Biochemist: The target is a phage head completion protein from Glycomycetaceae: MSIDHLLNRTLNHQRGVTVDDGAGGSIRTWADLAPLACRTSQPSASERLYADRAEADLTQFIYAAAGADVRVGDVLVDGTATWRVTALIRPSVAQYLRADCELIQTRGDP

The starting design is an 80-residue minibinder: SKEILKRMVKVVRKLVKKLSDEKLKELAKILRKKFGIKVTIELPPNKSPYSYLTVEIPKNSEELLEEIEKVIKEFQEENQ

This is the structural model for those sequences.
Amino acid sequence: MSIDHLLNRTLNHQRGVTVDDGAGGSIRTWADLAPLACRTSQPSASERLYADRAEADLTQFIYAAAGADVRVGDVLVDGTATWRVTALIRPSVAQYLRADCELIQTRGDP
Amino acid sequence: SKEILKRMVKVVRKLVKKLSDEKLKELAKILRKKFGIKVTIELPPNKSPYSYLTVEIPKNSEELLEEIEKVIKEFQEENQ
């Protein structure tokens, strides 16, 4: 049984790529991937405290289908927030994956 | 040997503001030529006015890092 019925959002999905800069070096930029069907959830206070001890800026959990092509370093965008995937949790018998994300930019930031 | 060399360098990211892609490429070229280092331009994943230059330098190279920062600062001041 999948969790597809619980996935209530679609986020833009981008992956870092490296291309030639035309001057003997490289540019890291972002390629669009298929949008990610997902469910978002804010971490609890205890989960944020634990992540803080590991020096991770955890601000969002993003759940997707177990087979979704999500990788550490990917960026997920909902129009106003940009999250970078910092960790992936794939429980051994789970019907889902969880991406632990940090906020890297929002619209209107000072 | 390759694994040893990887452990002898560090990667430093430097924030660069309000330069065109062409000016970023020019700056990267200057840094590579002047310091003989690997420089990568990192464009943002959205419409941010900020980019990064990533440089690979030997560990314990504080004087080199200061010289790199000076060149970046001077270039930004000249190209605003």

Where do they meet?

Structural biologist: The binder's second strand pairs with the target strand carrying Ser26 and Arg28, and the following loop reaches target Gln14, Trp30, Val75 and Thr82. A binder helix lies near target Asp21. All structures and outcomes here come from computer prediction, with nothing measured in a lab.

Biochemist: What does N46H do to the binder?

Structural biologist: Asn46, in that loop, hydrogen-bonds to target Thr82. The candidate comes out ahead in the prediction and becomes the working design. His46 only grazes target Thr82 and Gln105, so the contacts leave the gain unexplained.

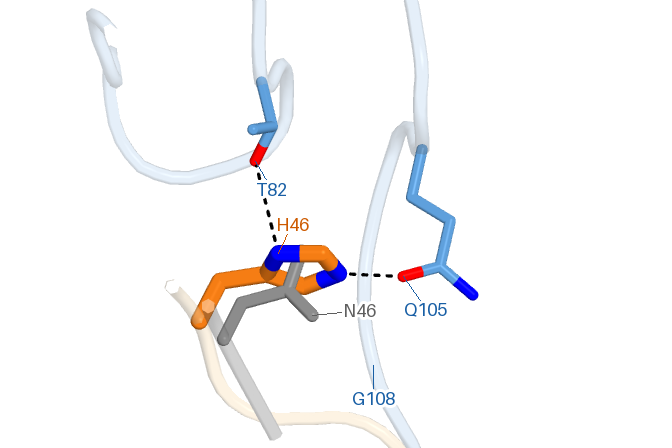
N46H near target Thr82 and Gln105, with the old side chain gray, the new one orange and target residues blue. In every panel, a dashed line is a polar contact in that particular model; a bond that most other predictions lack is treated as absent in the text.

Biochemist: And R32H, in the second helix?

Structural biologist: Arg32 forms a salt bridge with target Asp21 and a hydrogen bond to the Ala23 backbone. This candidate underperforms in silico, and the model cannot place it reliably. Histidine, shorter and mostly neutral, probably cannot maintain those links.

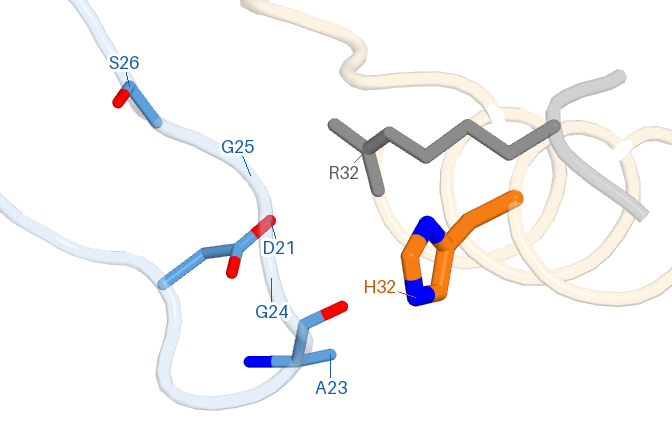
R32H beside target Asp21, Ala23 and Gly24.

Biochemist: What about T40I with S48Y?

Structural biologist: Thr40, on the pairing strand, rests against target Arg28, while Ser48, in the loop, has no consistent partner. The pair comes out behind in the prediction. Ile40 still meets Arg28, and Tyr48 lies against target Ile104 and Thr106 and hydrogen-bonds to the Gln105 backbone. The added contacts bring no net benefit, and either edit could be responsible.

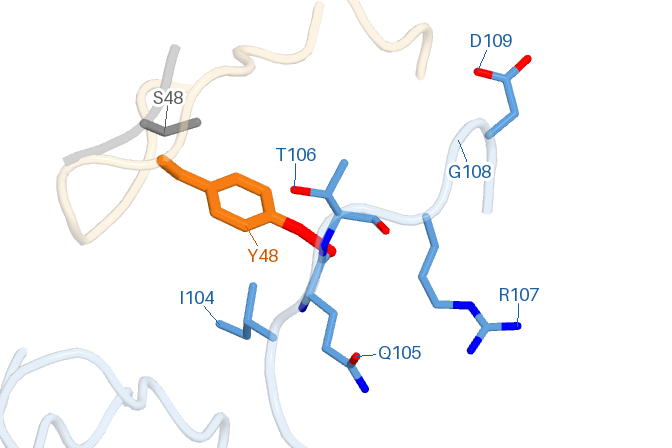
S48Y beside target Ile104, Gln105 and Thr106.

Biochemist: Suppose R32H comes with P49A.

Structural biologist: Arg32 holds target Asp21 and Ala23 as before, and the loop's Pro49 makes no lasting contact. This candidate outperforms in silico by a wide margin, and both edits enter the working design. The binder shifts, with His32 against target Gly24 and the Ala49 backbone hydrogen-bonded to target Arg107. Binder Lys17 gains a hydrogen bond to Gln105 and Val39 pairs with Ser26, though a few packing contacts disappear. Since R32H alone lost ground, P49A makes the difference here, perhaps because removing proline frees the loop backbone.

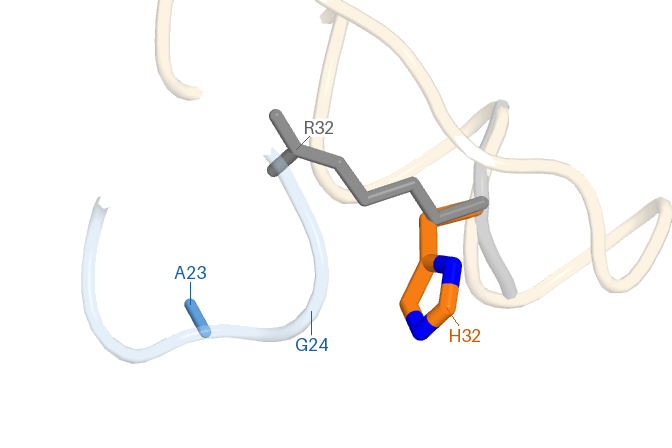
R32H near target Ala23 and Gly24, with the old binder laid onto the new pose.

Biochemist: How do I41T and Y52M fare together?

Structural biologist: Ile41 makes backbone hydrogen bonds with target Ser26 and Arg28, and Tyr52, on the third strand, brushes target Ile104. The candidate comes out far behind in the prediction, with no dependable pose. Both edits trade away a bulky side chain, but their effects cannot be separated here.

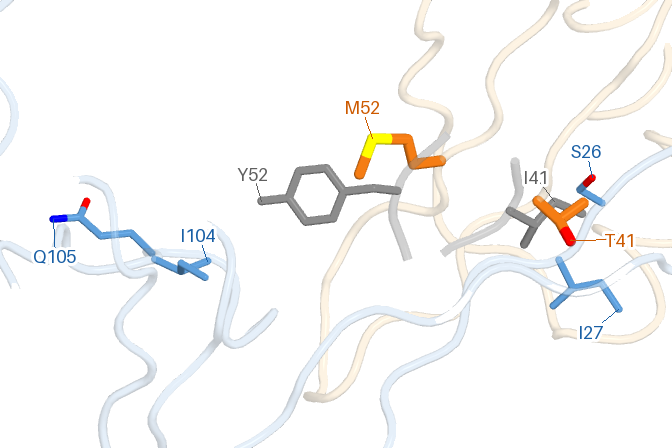
I41T and Y52M near target Ser26, Ile27 and Ile104.

Biochemist: What does T40I do alone?

Structural biologist: Thr40 now sits against target Ser26. In silico the edit underperforms heavily, and the binder finds no convincing placement. Isoleucine replaces a hydroxyl with extra hydrocarbon, which may suit this polar stretch of the target poorly.

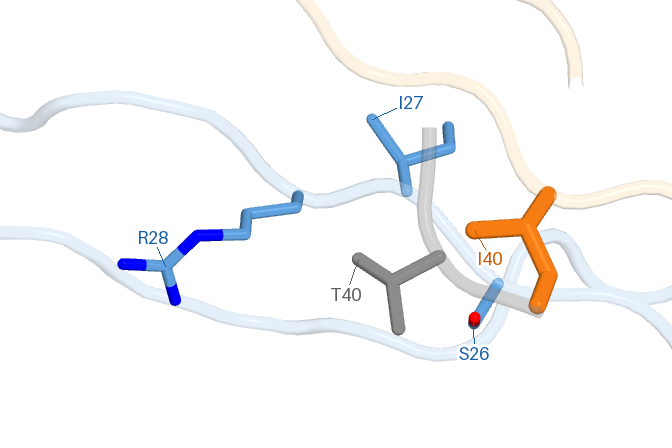
T40I beside target Ser26, Ile27 and Arg28.

Biochemist: And I41T alone?

Structural biologist: Ile41 supplies those backbone bonds to target Ser26 and Arg28. The candidate comes out behind in the prediction. Thr41 keeps both, so the contacts offer no explanation. The loss is smaller than with Y52M included, suggesting that methionine carried its own cost.

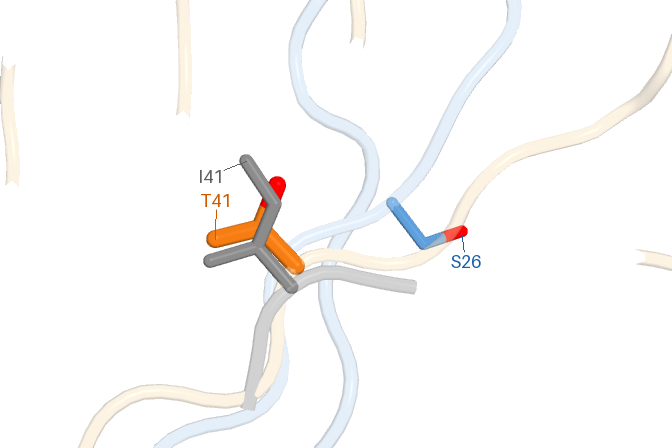
I41T next to target Ser26.

Biochemist: What if I41T is combined with Y50D?

Structural biologist: Along with Ile41's strand pairing, that involves the loop's Tyr50, which lies across target Gln105, Thr106 and Arg107. The prediction puts this candidate far behind. Thr41 stays paired and touches target Ile27, but Asp50 hardly reaches Gln105, and binder Lys47 and Ala49 lose their backbone bonds to Arg107. The drop exceeds that of I41T alone, so the ring probably holds the loop in place.

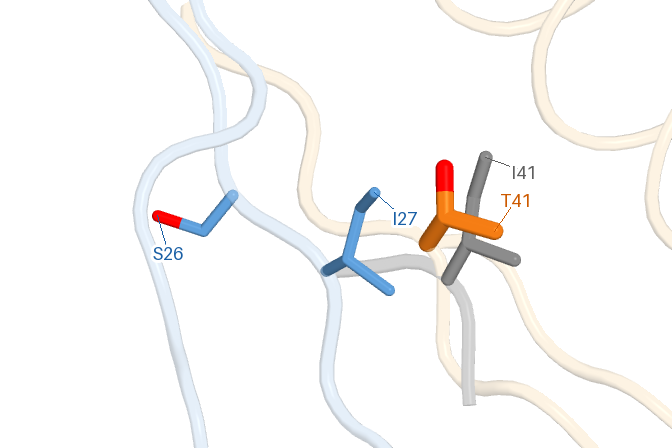
I41T beside target Ser26 and Ile27.

Biochemist: What happens with M8G and H32R?

Structural biologist: Met8, in the first helix, has no regular target contact, and His32 rests on target Gly24. The candidate underperforms sharply in silico. Arg32 regains target Asp21 and Ala23, but the pose moves, breaking the bonds from binder Lys17 to Gln105 and Val39 to Ser26. Arginine may favor a poorer placement, or glycine may loosen the helix.

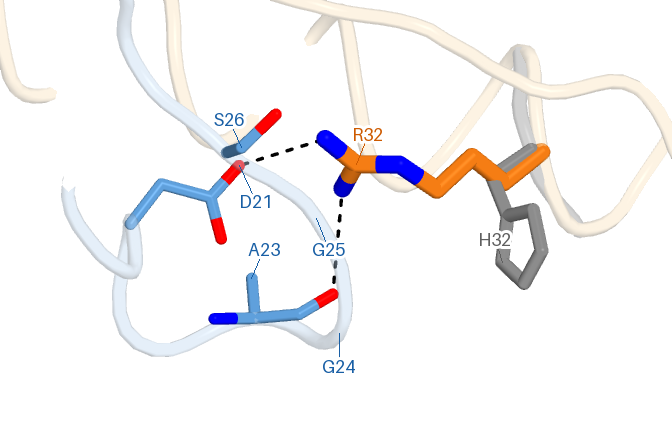
H32R near target Asp21, Ala23 and Gly24, with the old binder laid onto the new pose.

Biochemist: How about I41T with T54E?

Structural biologist: Ile41 pairs with target Ser26 and Arg28, while Thr54, on the third strand, has no stable partner. Together the edits come out ahead in the prediction, and both join the working design. Thr41 preserves the pairing, and Glu54 forms a salt bridge with target Arg28. Binder Leu15 also meets Gln105, and Lys25 meets Ile27. As I41T alone was a setback, the glutamate likely drives the gain, even with binder Arg13 now near the like-charged Arg28.

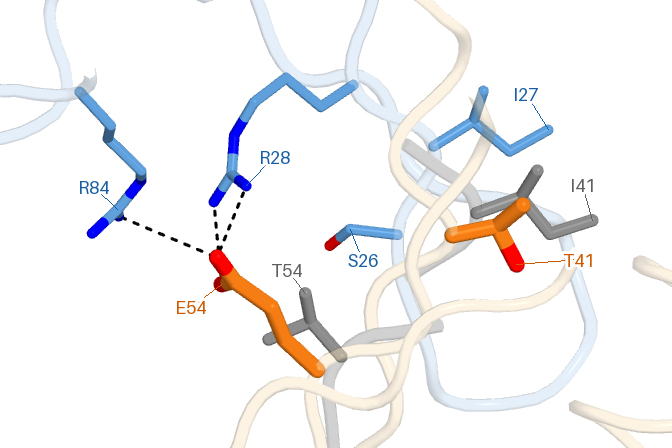
I41T and T54E near target Ser26, Arg28 and Arg84.

Biochemist: What about R13N with K17R?

Structural biologist: Arg13, on the first strand, sits close to target Arg28, leans on Arg84 and forms a salt bridge with Glu102. Lys17, in a loop, hydrogen-bonds to target Gln105. This candidate underperforms in silico. Asn13 only skims Arg84 and Arg17 finds no steady partner, although binder Glu42 gains a salt bridge to Arg84. The lost links plausibly outweigh any relief from repulsion.

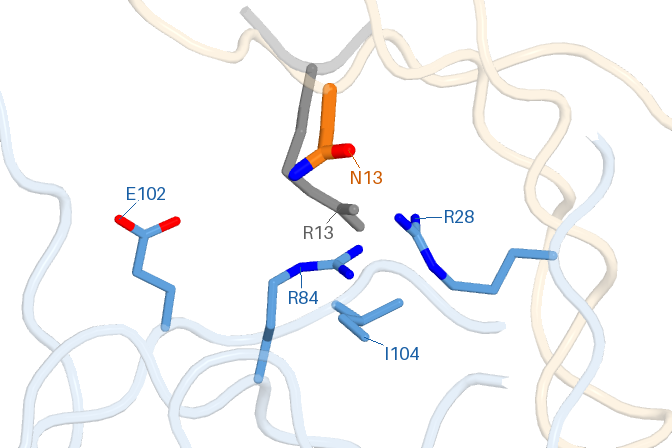
R13N among target Arg28, Arg84 and Glu102.

Biochemist: And E42V with S48T?

Structural biologist: Glu42, on the pairing strand, lies against target Arg28 and Trp30 and forms a salt bridge with the arginine. Ser48 now shares a backbone bond with target Arg107. In the prediction, the pair comes out behind. Val42 keeps the packing and Thr48 the backbone bond, but the salt bridge goes, as do binder Leu15's contact with Gln105 and Tyr52's with Ile104. The missing charge is a plausible cause, though S48T may contribute.

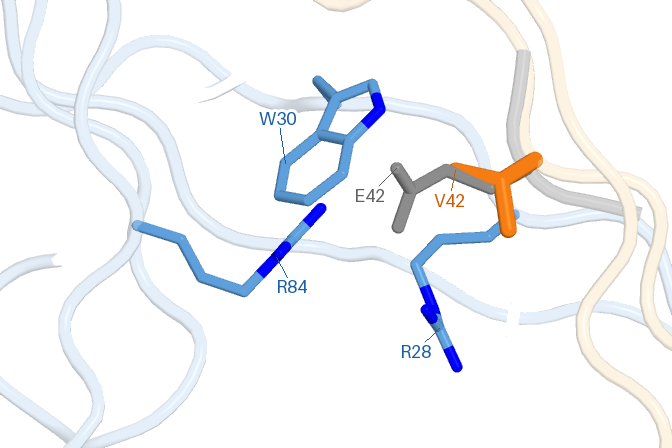
E42V beside target Arg28, Trp30 and Arg84.

Biochemist: What does Y50I do?

Structural biologist: Tyr50 covers target Gln105, Thr106 and Arg107. The edit underperforms in silico. Ile50 touches the first two and adds a backbone bond to Gln105, but no longer reaches Arg107. Taken with the aspartate variant, this suggests that the spot suits a broad ring.

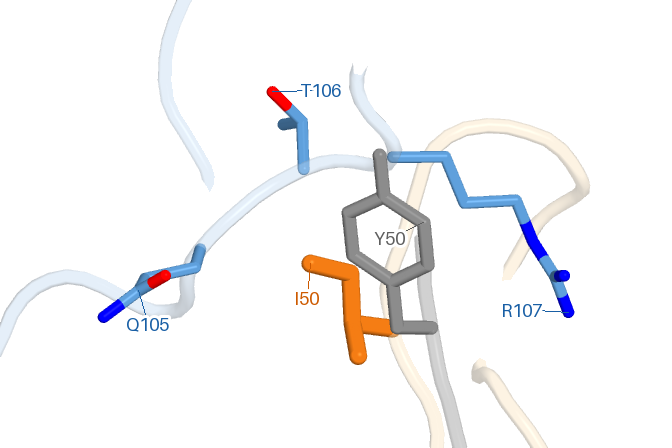
Y50I against target Gln105, Thr106 and Arg107.

Biochemist: Suppose E42G comes with E54Q.

Structural biologist: Both glutamates form salt bridges with target Arg28, and Glu42 also touches Trp30. The candidate comes out a long way behind in the prediction. Gly42 scarcely contacts Arg28, and Gln54 offers it only a hydrogen bond. The binder shifts, with its Leu15 pairing with target Gln105 and Arg107 while its Lys25 and Lys29 leave Ile27 and Ala23. Losing both charges probably matters, and glycine may also weaken the strand.

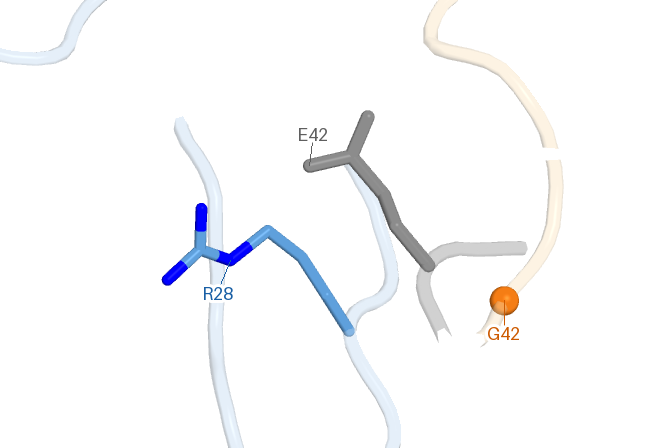
E42G near target Arg28, with the old binder laid onto the new pose.

Biochemist: How do Y52S and E54A fare?

Structural biologist: Tyr52 rests on target Ile104, and Glu54 bridges to Arg28. In silico, this candidate underperforms. Ser52 just brushes target Arg84 and Ala54 has no consistent contact, while binder Glu42 picks up Arg84 and leaves Trp30. Either the lost hydrophobic contact or the lost salt bridge could account for it.

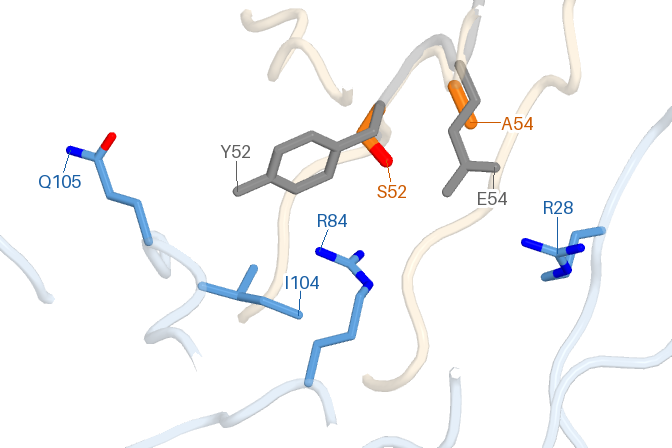
Y52S and E54A near target Arg28, Arg84 and Ile104.

Biochemist: And Y52I by itself?

Structural biologist: That again replaces the ring lying on target Ile104. It comes out far behind in the prediction. Ile52 misses Ile104 and only grazes Arg84, and binder Arg13, Lys29 and Pro45 lose their packing against target Arg84, Ala23 and Val75, respectively. Tyrosine's shape and reach seem to matter more than hydrophobicity alone. The contacts don't make clear why this costs more than the serine and alanine pair.

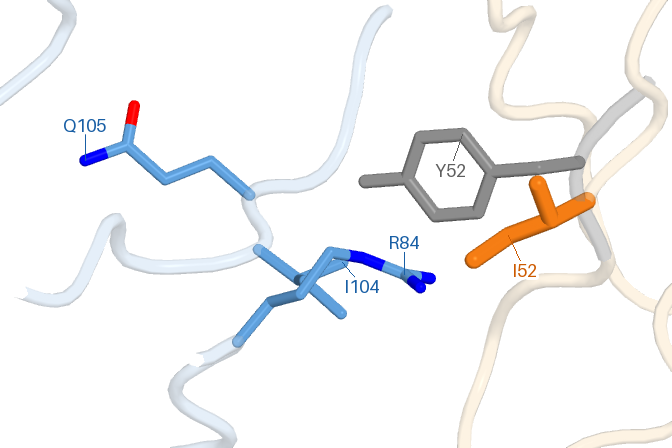
Y52I near target Arg84, Ile104 and Gln105.

Biochemist: What about S48D with E54S?

Structural biologist: Ser48 bonds through its backbone to target Arg107, and Glu54 pairs its charge with Arg28. The candidate underperforms in silico. Asp48 retains the backbone bond, but Ser54 loses hold of the target, and binder Glu42 comes off Trp30. The lost salt bridge fits the other replacements of Glu54, though none was made alone.

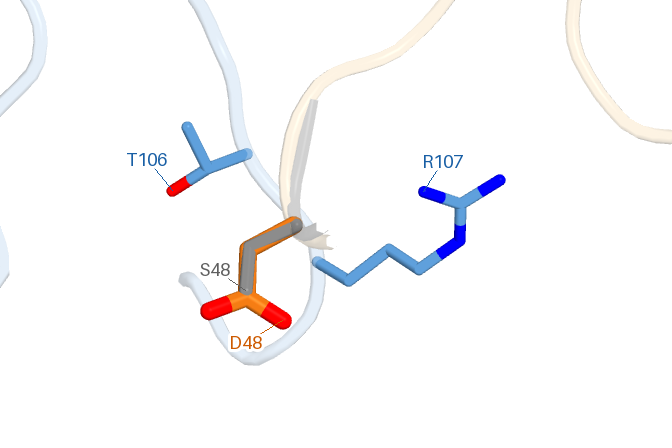
S48D beside target Thr106 and Arg107.

Biochemist: Which design is best overall?

Structural biologist: The one carrying R32H, I41T, N46H, P49A and T54E. It comes out far ahead of the start in the prediction, with a confidently modelled interface.

Its sequence is: SKEILKRMVKVVRKLVKKLSDEKLKELAKILHKKFGIKVTTELPPHKSAYSYLEVEIPKNSEELLEEIEKVIKEFQEENQ

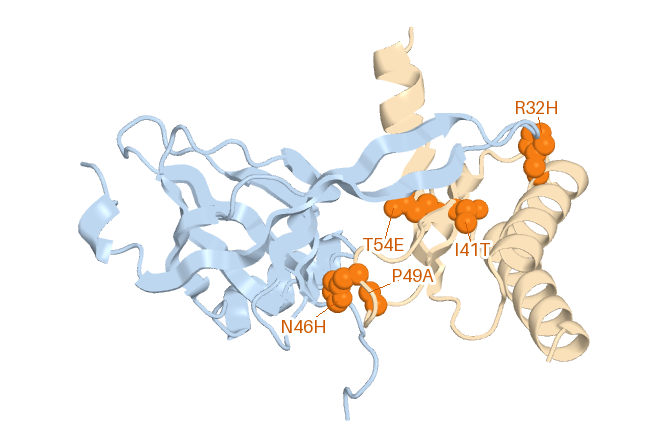
The final complex, with the target pale blue, the binder pale orange and side chains that differ from the start as orange spheres.

Biochemist: So what does this target want from a binder?

Structural biologist: The predictions favor backbone pairing from binder Val39, Thr41 and Leu43 to target Ser26 and Arg28, with a small polar threonine at position 40. They favor acidic side chains at 42 and 54 around target Arg28, and tyrosines at 50 and 52 covering target Ile104 through Arg107. Binder Pro45 packs against Trp30 and Val75, His46 bonds to Thr82, and the backbone of positions 47 to 49 holds Arg107. Alanine is preferred to proline at 49, at least alongside His32. With less certainty, they favor keeping binder Arg13 for target Glu102 and Lys17 for Gln105.

On these predictions, avoid isoleucine at 40, smaller or nonaromatic replacements for either tyrosine, and removing the negative charges beside target Arg28.